The starting design is a nanobody that rests against the helices of an ANTAR domain-containing protein from Rhodobacterales.

Target: MAKEEELIRLERELVDTRNAAVAMILGMAEGIVSSPAGREELASGFEAAAKDADQVTKRLATLVSLALRNGGRC

Starting design: EVQLVESGGGLVQPGGSLRLSCAASGFTISTYDMAWFRQAPGKEREFVAESIAGGFTLYGASVVGRFTMSRDDSKNTVYLQMNSLRAEDTAVYYCAARSVLSPSDEYDYWGQGTLVTVSS

Modelled complex:
């Protein structure tokens, strides 16, 4: 193995985990809101809640917020 | 060593279509979030679209429904198909790349841009 193979595997796992987390959050959001206005309010809430968070949390919040504004697609 | 090179810009009439390309070298796009931004003269850079590594594509509100972003892994290239173009789409379009390992607020690599002019 080369360290290169292990790094690639870890990157893929990180991508998969990040995407799964976003999808789970969006699934929960679909149960709470059903309108464009509700999705925008929730998107703004995620951004506000994450403004002082670490970079990983901020990135997740950004992705969730963008997805909510894109109609809640995952 | 690492490069993102945009191409396909030009002059197009309102209502027309244009396809931009961004060829990456020095890294493999498969685990990168790839994005398009644009900047019109005198305006702030605006998010256009992002293709999430291993996932879906997200669009800015001003372009949703009109633009489609895609990847071609065999060519290490991303595309932006722009339809129903309007004068307000006139801008320099930039390709950007972010590793899943990068800080969340920054893109690691940027291209030099390609100019799109929408004018009758």
């Amino acid at each position: 193995m080369a360290k290169e193979e292990e790094l690639i595997r870890l990157e893929r796992e990180l991508v998969d985990t990040r995407n799964a987390a976003v999808a789970m959050i969006l699934g929960m959001a679909e149960g709470i809101v059903s309108s464009p206005a509700g999705r925008e309010e929730l998107a703004s809430g995620f951004e506000a809640a994450a403004k002082d968070a670490d970079q990983v949390t901020k990135r997740l919040a950004t992705l969730v917020s963008l997805a909510l504004r894109n109609g809640g697609r995952c | 060593e690492v490069q993102l090179v945009e191409s396909g810009g030009g002059l197009v009439q309102p209502g027309g279509s244009l396809r931009l390309s961004c060829a990456a070298s020095g890294f493999t796009i498969s685990t990168y979030d790839m994005a398009w931004f644009r900047q019109a003269p005198g305006k702030e850079r605006e998010f256009v679209a992002e293709s999430i590594a291993g996932g879906f594509t997200l669009y800015g509100a001003s372009v949703v429904g009109r633009f489609t972003m895609s990847r071609d892994d065999s060519k290490n290239t991303v595309y932006l198909q722009m339809n129903s173009l309007r004068a307000e789409d006139t801008a320099v379009y930039y390709c950007a790349a972010r590793s899943v390992l990068s800080p969340s607020d920054e893109y690691d690599y940027w291209g030099q841009g390609t100019l799109v002019t929408v004018s009758s």

All structures and binding outcomes here come from computation, not measurement. Numbering runs sequentially along each chain, not by an antibody scheme.

The binder's T31, V100 and L101 cover target E11, L14 and V15, while the backbones of A53 and G54 hydrogen-bond to target N19. Binder D33 forms salt bridges with target R18 and R59. That R59 also pairs with binder E50 and lies against the like-charged binder R98. Binder F47, I52, F56, L58 and Y59 line the target from L63 to C74. This design is our initial lead.

Problem: Suppose F56→N + D105→L were introduced. What would happen to binding?

Solution: It would probably weaken greatly. In the lead, binder F56 rests on target C74, and D105 grazes target Q55 and K58. Losing a ring and an acid could each matter, but the mutant has no reliable pose to inspect.

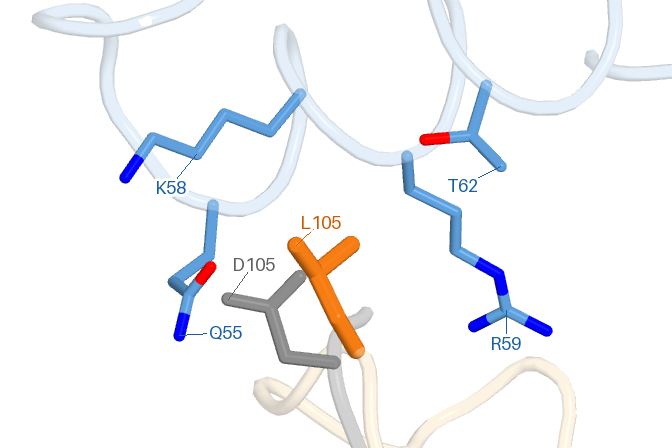
D105→L near target Q55, K58 and R59, with the old side chain gray, the new one orange and target residues blue. These views use one predicted model apiece and draw its polar contacts as dashes; the discussion ignores those that don't recur across predictions.

Problem: If you tried A53→S + Y59→Q + L101→Y, what would you anticipate?

Solution: A steep predicted decline. Binder A53 fits against target V15, Y59 bonds through its backbone to target N70, and L101 lies on target E11. Added polarity or bulk may disturb these fits, though the uncertain pose singles out no mutation.

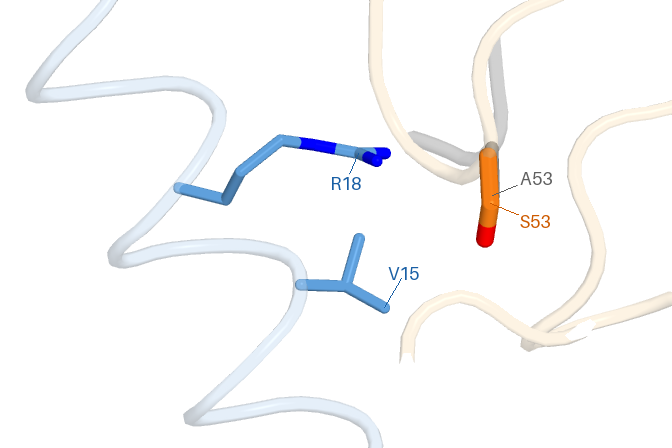
A53→S beside target V15 and R18.

Problem: Does L58→F + Y59→W + D105→R make the binder stick better?

Solution: No, predicted binding is far worse, with no dependable pose. Binder L58 normally nestles against target L66, A67 and N70. Larger neighboring rings might crowd that area, or the new arginine might repel target K58.

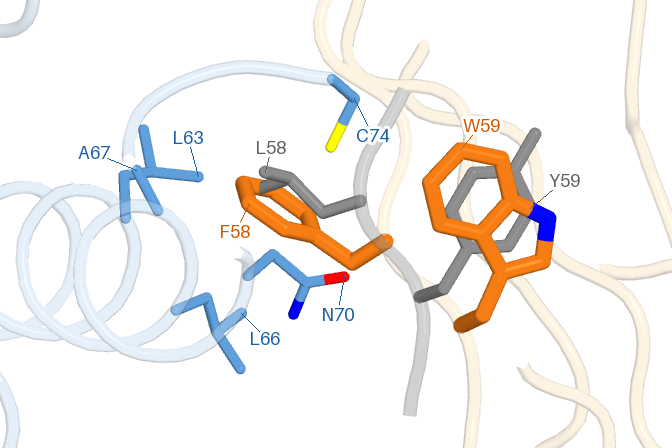
L58→F + Y59→W near target L66, A67 and N70.

Problem: Suppose we make L58→M + V100→M + S104→G. What follows?

Solution: Binding would probably weaken. Binder M100 adds target R18 to its L14 and V15 contacts, and G104 brushes target Q55 as serine did. But M58 keeps only target L66, binder F47 loses L66, and binder Y59 loses its bond to N70. Loosening this patch plausibly outweighs the gain.

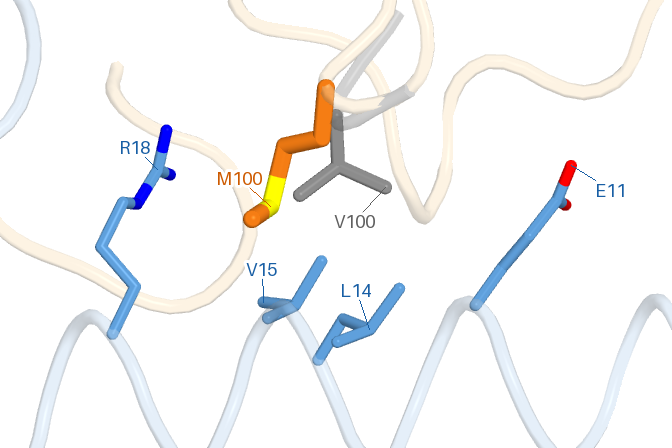
V100→M among target E11, L14, V15 and R18.

Problem: What would you expect from L101→F + S104→Y + D105→Y?

Solution: A large predicted loss. Binder L101 covers target E11, while S104 and D105 skim target Q55. So many rings may overfill CDR3, but no trustworthy pose emerges to confirm it.

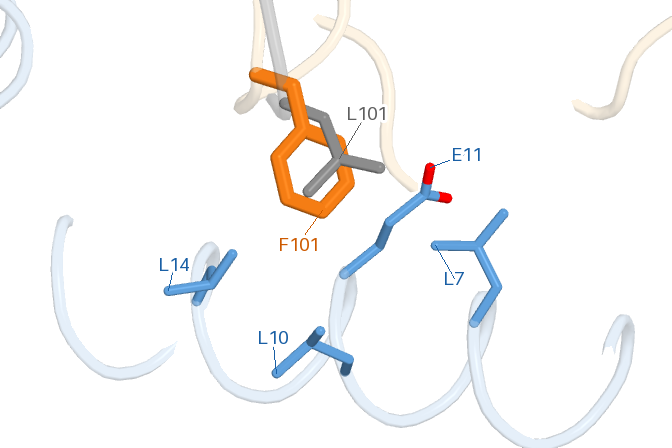
L101→F near target L7, E11 and L14.

Problem: Would I52→L + L58→S + D105→L help?

Solution: No, modelled binding falls sharply and the pose is unresolved. Binder I52 and L58 cover target L63, L66 and A67. Reshaping one and shrinking the other may spoil that hydrophobic fit, although the accompanying loss of D105's charge could contribute.

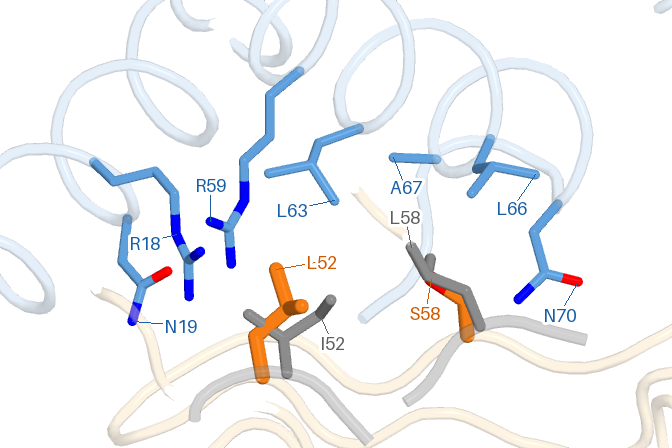
I52→L + L58→S near target L63, L66 and A67.

Problem: Suppose D33→N + L58→R + Y59→L were introduced. How would binding respond?

Solution: It would probably become much weaker. Binder N33 lacks the charge that paired with target R18 and R59, and R58 brings charge to a position facing target L66 and A67. Either could hurt, but the mutant's placement is uncertain.

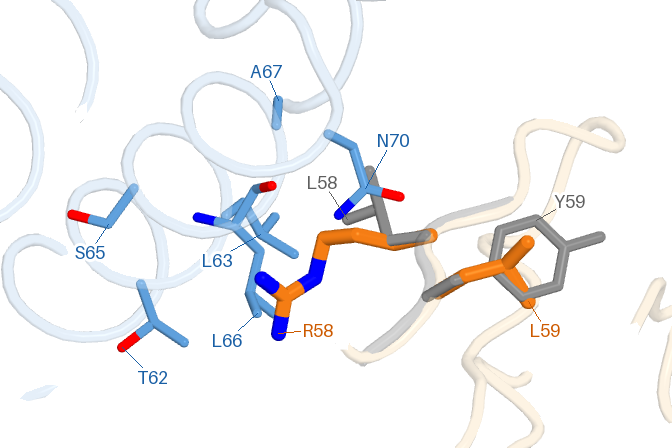
L58→R + Y59→L laid onto the earlier design's pose, near target L66, A67 and N70.

Problem: If you tried R98→H + L101→N, what would you anticipate?

Solution: Essentially no predicted change. Binder H98 stays against target R59 without the like-charge pairing, and N101 adds a hydrogen bond to target E11. However, binder I52 loses target L63, so gains and losses may cancel. The lead stands.

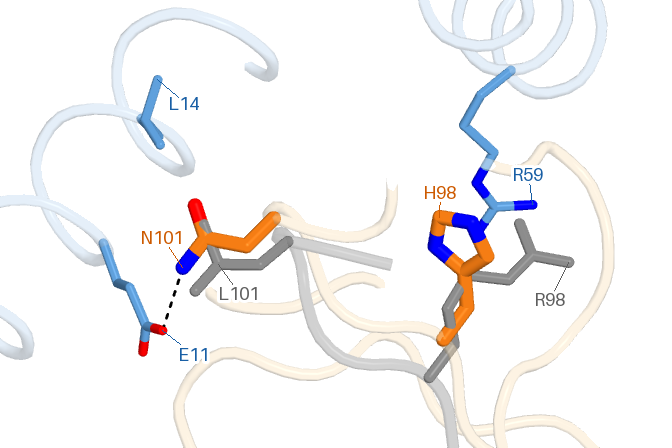
R98→H + L101→N beside target R59, E11 and L14.

Problem: Does G54→T + L58→I strengthen binding?

Solution: No, it is predicted to be far weaker, without a credible pose. Binder G54 bonds to target N19 through its backbone, perhaps in a shape threonine resists. Isoleucine also branches earlier than leucine and may fit target L66 and A67 differently.

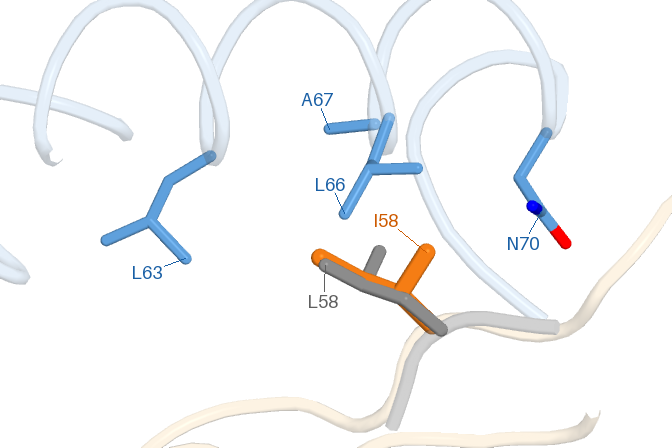
L58→I facing target L66, A67 and N70.

Problem: Suppose we introduce R98→E + V100→L. What happens?

Solution: Probably little change. Binder E98 turns a like-charge pairing into a salt bridge with target R59, and L100 reaches target R18 while keeping L14 and V15. These attractive contacts do not explain the flat result, and the lead stays.

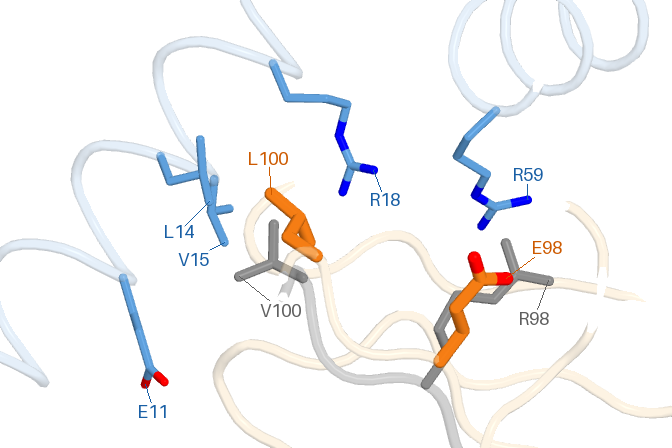
R98→E + V100→L near target R59, L14, V15 and R18.

Problem: What outcome would you expect for L58→N + D105→G?

Solution: A predicted decline, with an uncertain pose. Asparagine may be a poor substitute for binder L58 against target L66 and A67. Glycine also removes the side chain that grazed target Q55 and K58, so the cause remains open.

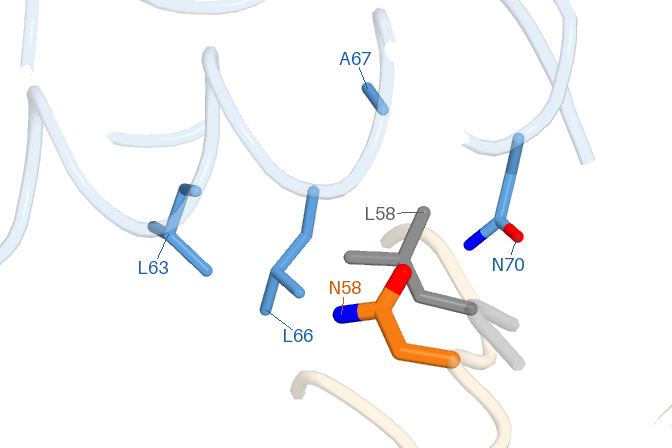
L58→N beside target L66, A67 and N70.

Problem: Does R98→K + D105→G make the binder hold more tightly?

Solution: Yes, predicted binding improves, and this becomes the current lead. Binder K98, though still positive, lies on target R59 without the close charge opposition, and G105 gains a backbone hydrogen bond to target Q55. Either could help. Since G105 appears here too, the previous decline more likely reflects L58→N.

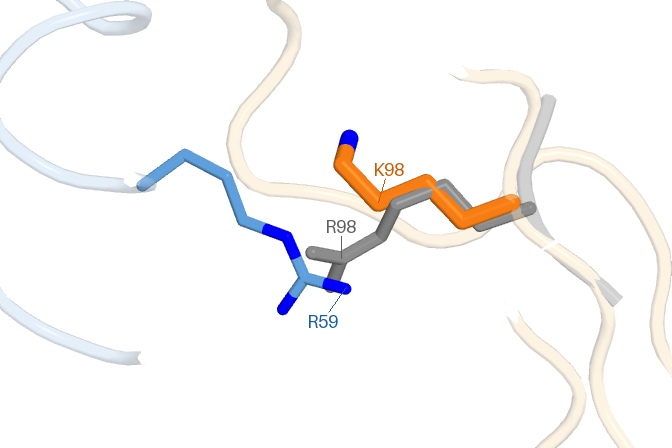
R98→K against target R59.

Problem: Suppose Y59→T + Y107→D were added. What would binding do?

Solution: It would probably stay about level, so the lead is unchanged. Binder T59 keeps the backbone bond to target N70, which evidently needs no ring, while D107 loses a glancing contact with target R59. Binder P103 settles onto target Q55, V56 and R59, perhaps offsetting binder T31, G54 and G105 losing their links to target V15, N19 and Q55, respectively.

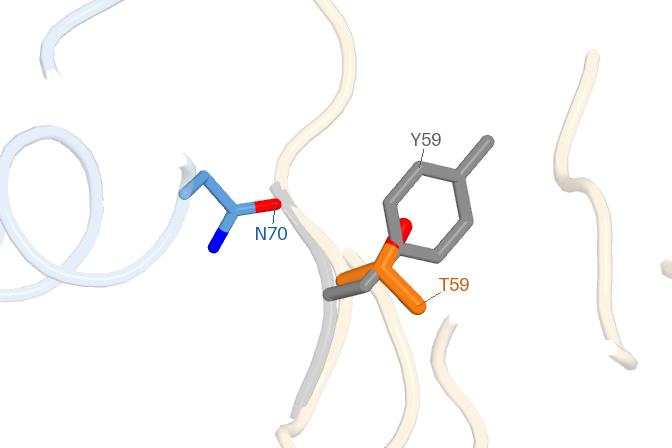
Y59→T beside target N70.

Problem: If you tried T31→L + L58→H, what would you anticipate?

Solution: A severe predicted decline. Binder T31 hydrogen-bonds to target E11 and touches V15, and leucine lacks its hydroxyl. Histidine also adds polarity opposite target L66 and A67. With no settled pose, both remain suspects.

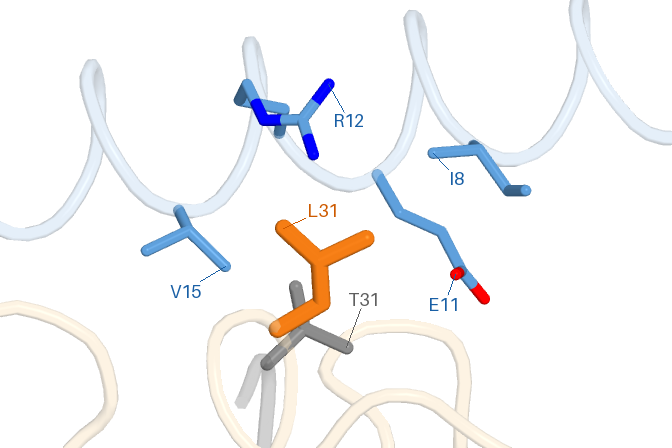
T31→L near target E11, R12 and V15.

Problem: Is D33→E + S99→T an improvement?

Solution: No, computed binding is far worse and the pose unreliable. Glutamate keeps the charge of binder D33, but its length may misalign the salt bridges to target R18 and R59. Binder S99 has no lasting target contact, though threonine could reshape its loop.

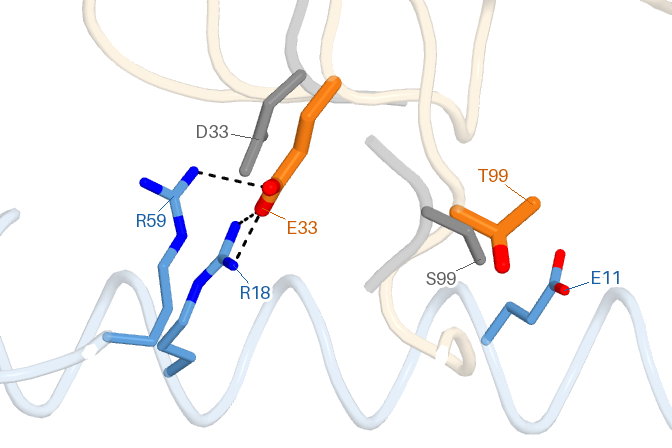
D33→E + S99→T near target E11, R18 and R59.

Problem: Suppose F56→V + P103→T were introduced. How would binding fare?

Solution: It would likely improve, and this mutant becomes the current lead. Binder V56 keeps target C74 but gives up V22. Binder T103 presses on the target's V56, which proline only brushed, and binder V100 gains target E11, although G105 loses its bond to Q55. A better-seated CDR3 may account for the gain, but neither mutation is tested alone.

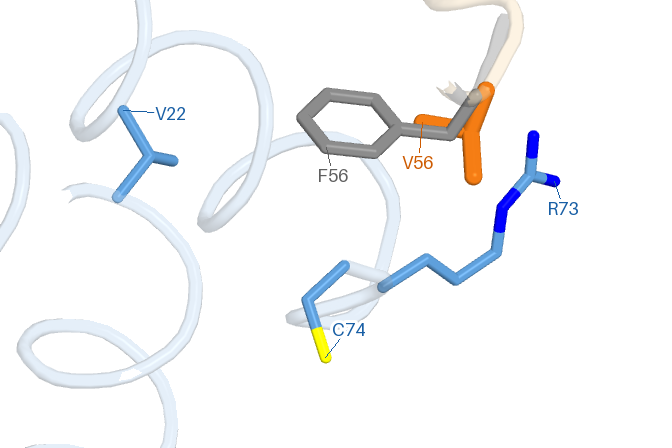
F56→V near target V22, R73 and C74.

Problem: What would you expect from T57→S + L58→Y + K98→L?

Solution: A predicted improvement, giving a new lead. Binder Y58 keeps leucine's contacts with target L66, A67 and N70 and hydrogen-bonds to the backbone of target R73. Binder S57, previously unengaged, bonds to R73 through its own backbone. Binder L98 offers uncharged packing against target R59, and I52 regains target L63. The mutations may share the credit.

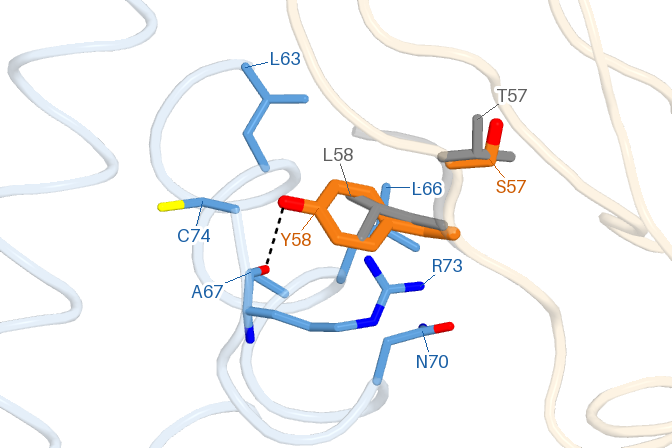
T57→S + L58→Y near target L66, A67, N70 and R73.

Problem: Does Y58→N + Y107→F make the binder stick better?

Solution: No, predicted binding worsens, and the lead stays. Binder N58 retains target L66 and N70 but loses A67 and the R73 bond, and S57 lets go of R73 too. Binder F107 loses only a faint contact with target R59, so the shortened side chain at 58 seems the likelier cause.

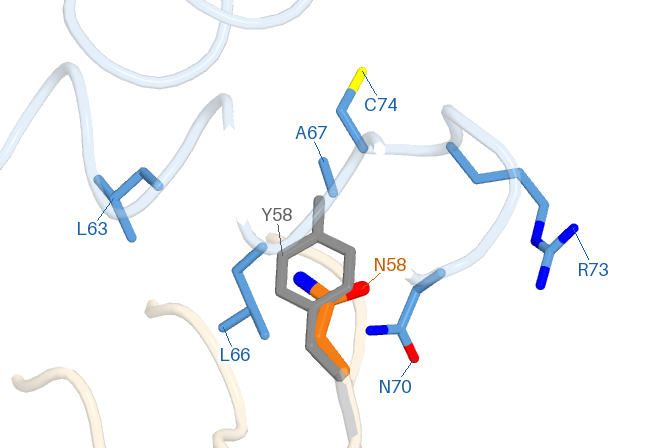
Y58→N near target L66, A67, N70 and R73.

The best design overall carries F56→V + T57→S + L58→Y + R98→L + P103→T + D105→G. It is predicted to bind far better than the start, with a confidently modelled interface.

Final design: EVQLVESGGGLVQPGGSLRLSCAASGFTISTYDMAWFRQAPGKEREFVAESIAGGVSYYGASVVGRFTMSRDDSKNTVYLQMNSLRAEDTAVYYCAALSVLSTSGEYDYWGQGTLVTVSS

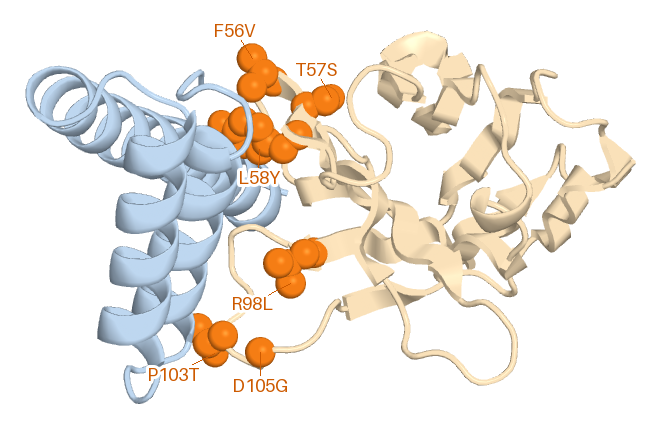
The final complex, with the target pale blue, the binder pale orange and side chains that differ from the start as orange spheres.

What does this target want? The predictions favor keeping binder D33 and E50 as acidic partners for the target's R18 and R59 patch, with leucine at binder 98 packing beside R59. They favor T31's hydroxyl at target E11, compact A53 and G54 near target V15 and N19, and aliphatic V100 and L101 over target E11, L14 and V15.

Along target L63 to C74, they favor hydrophobic F47, I52 and V56 on the binder, backbone hydrogen bonds from 57 and 59, and a tyrosine at 58 that both packs and reaches target R73. A ring at 58 is no guarantee, since mutants carrying phenylalanine or histidine there fare badly. The predictions discourage short polar residues at 58, changes to D33 and bulky residues at 105, with the caution that every mutant combines several mutations.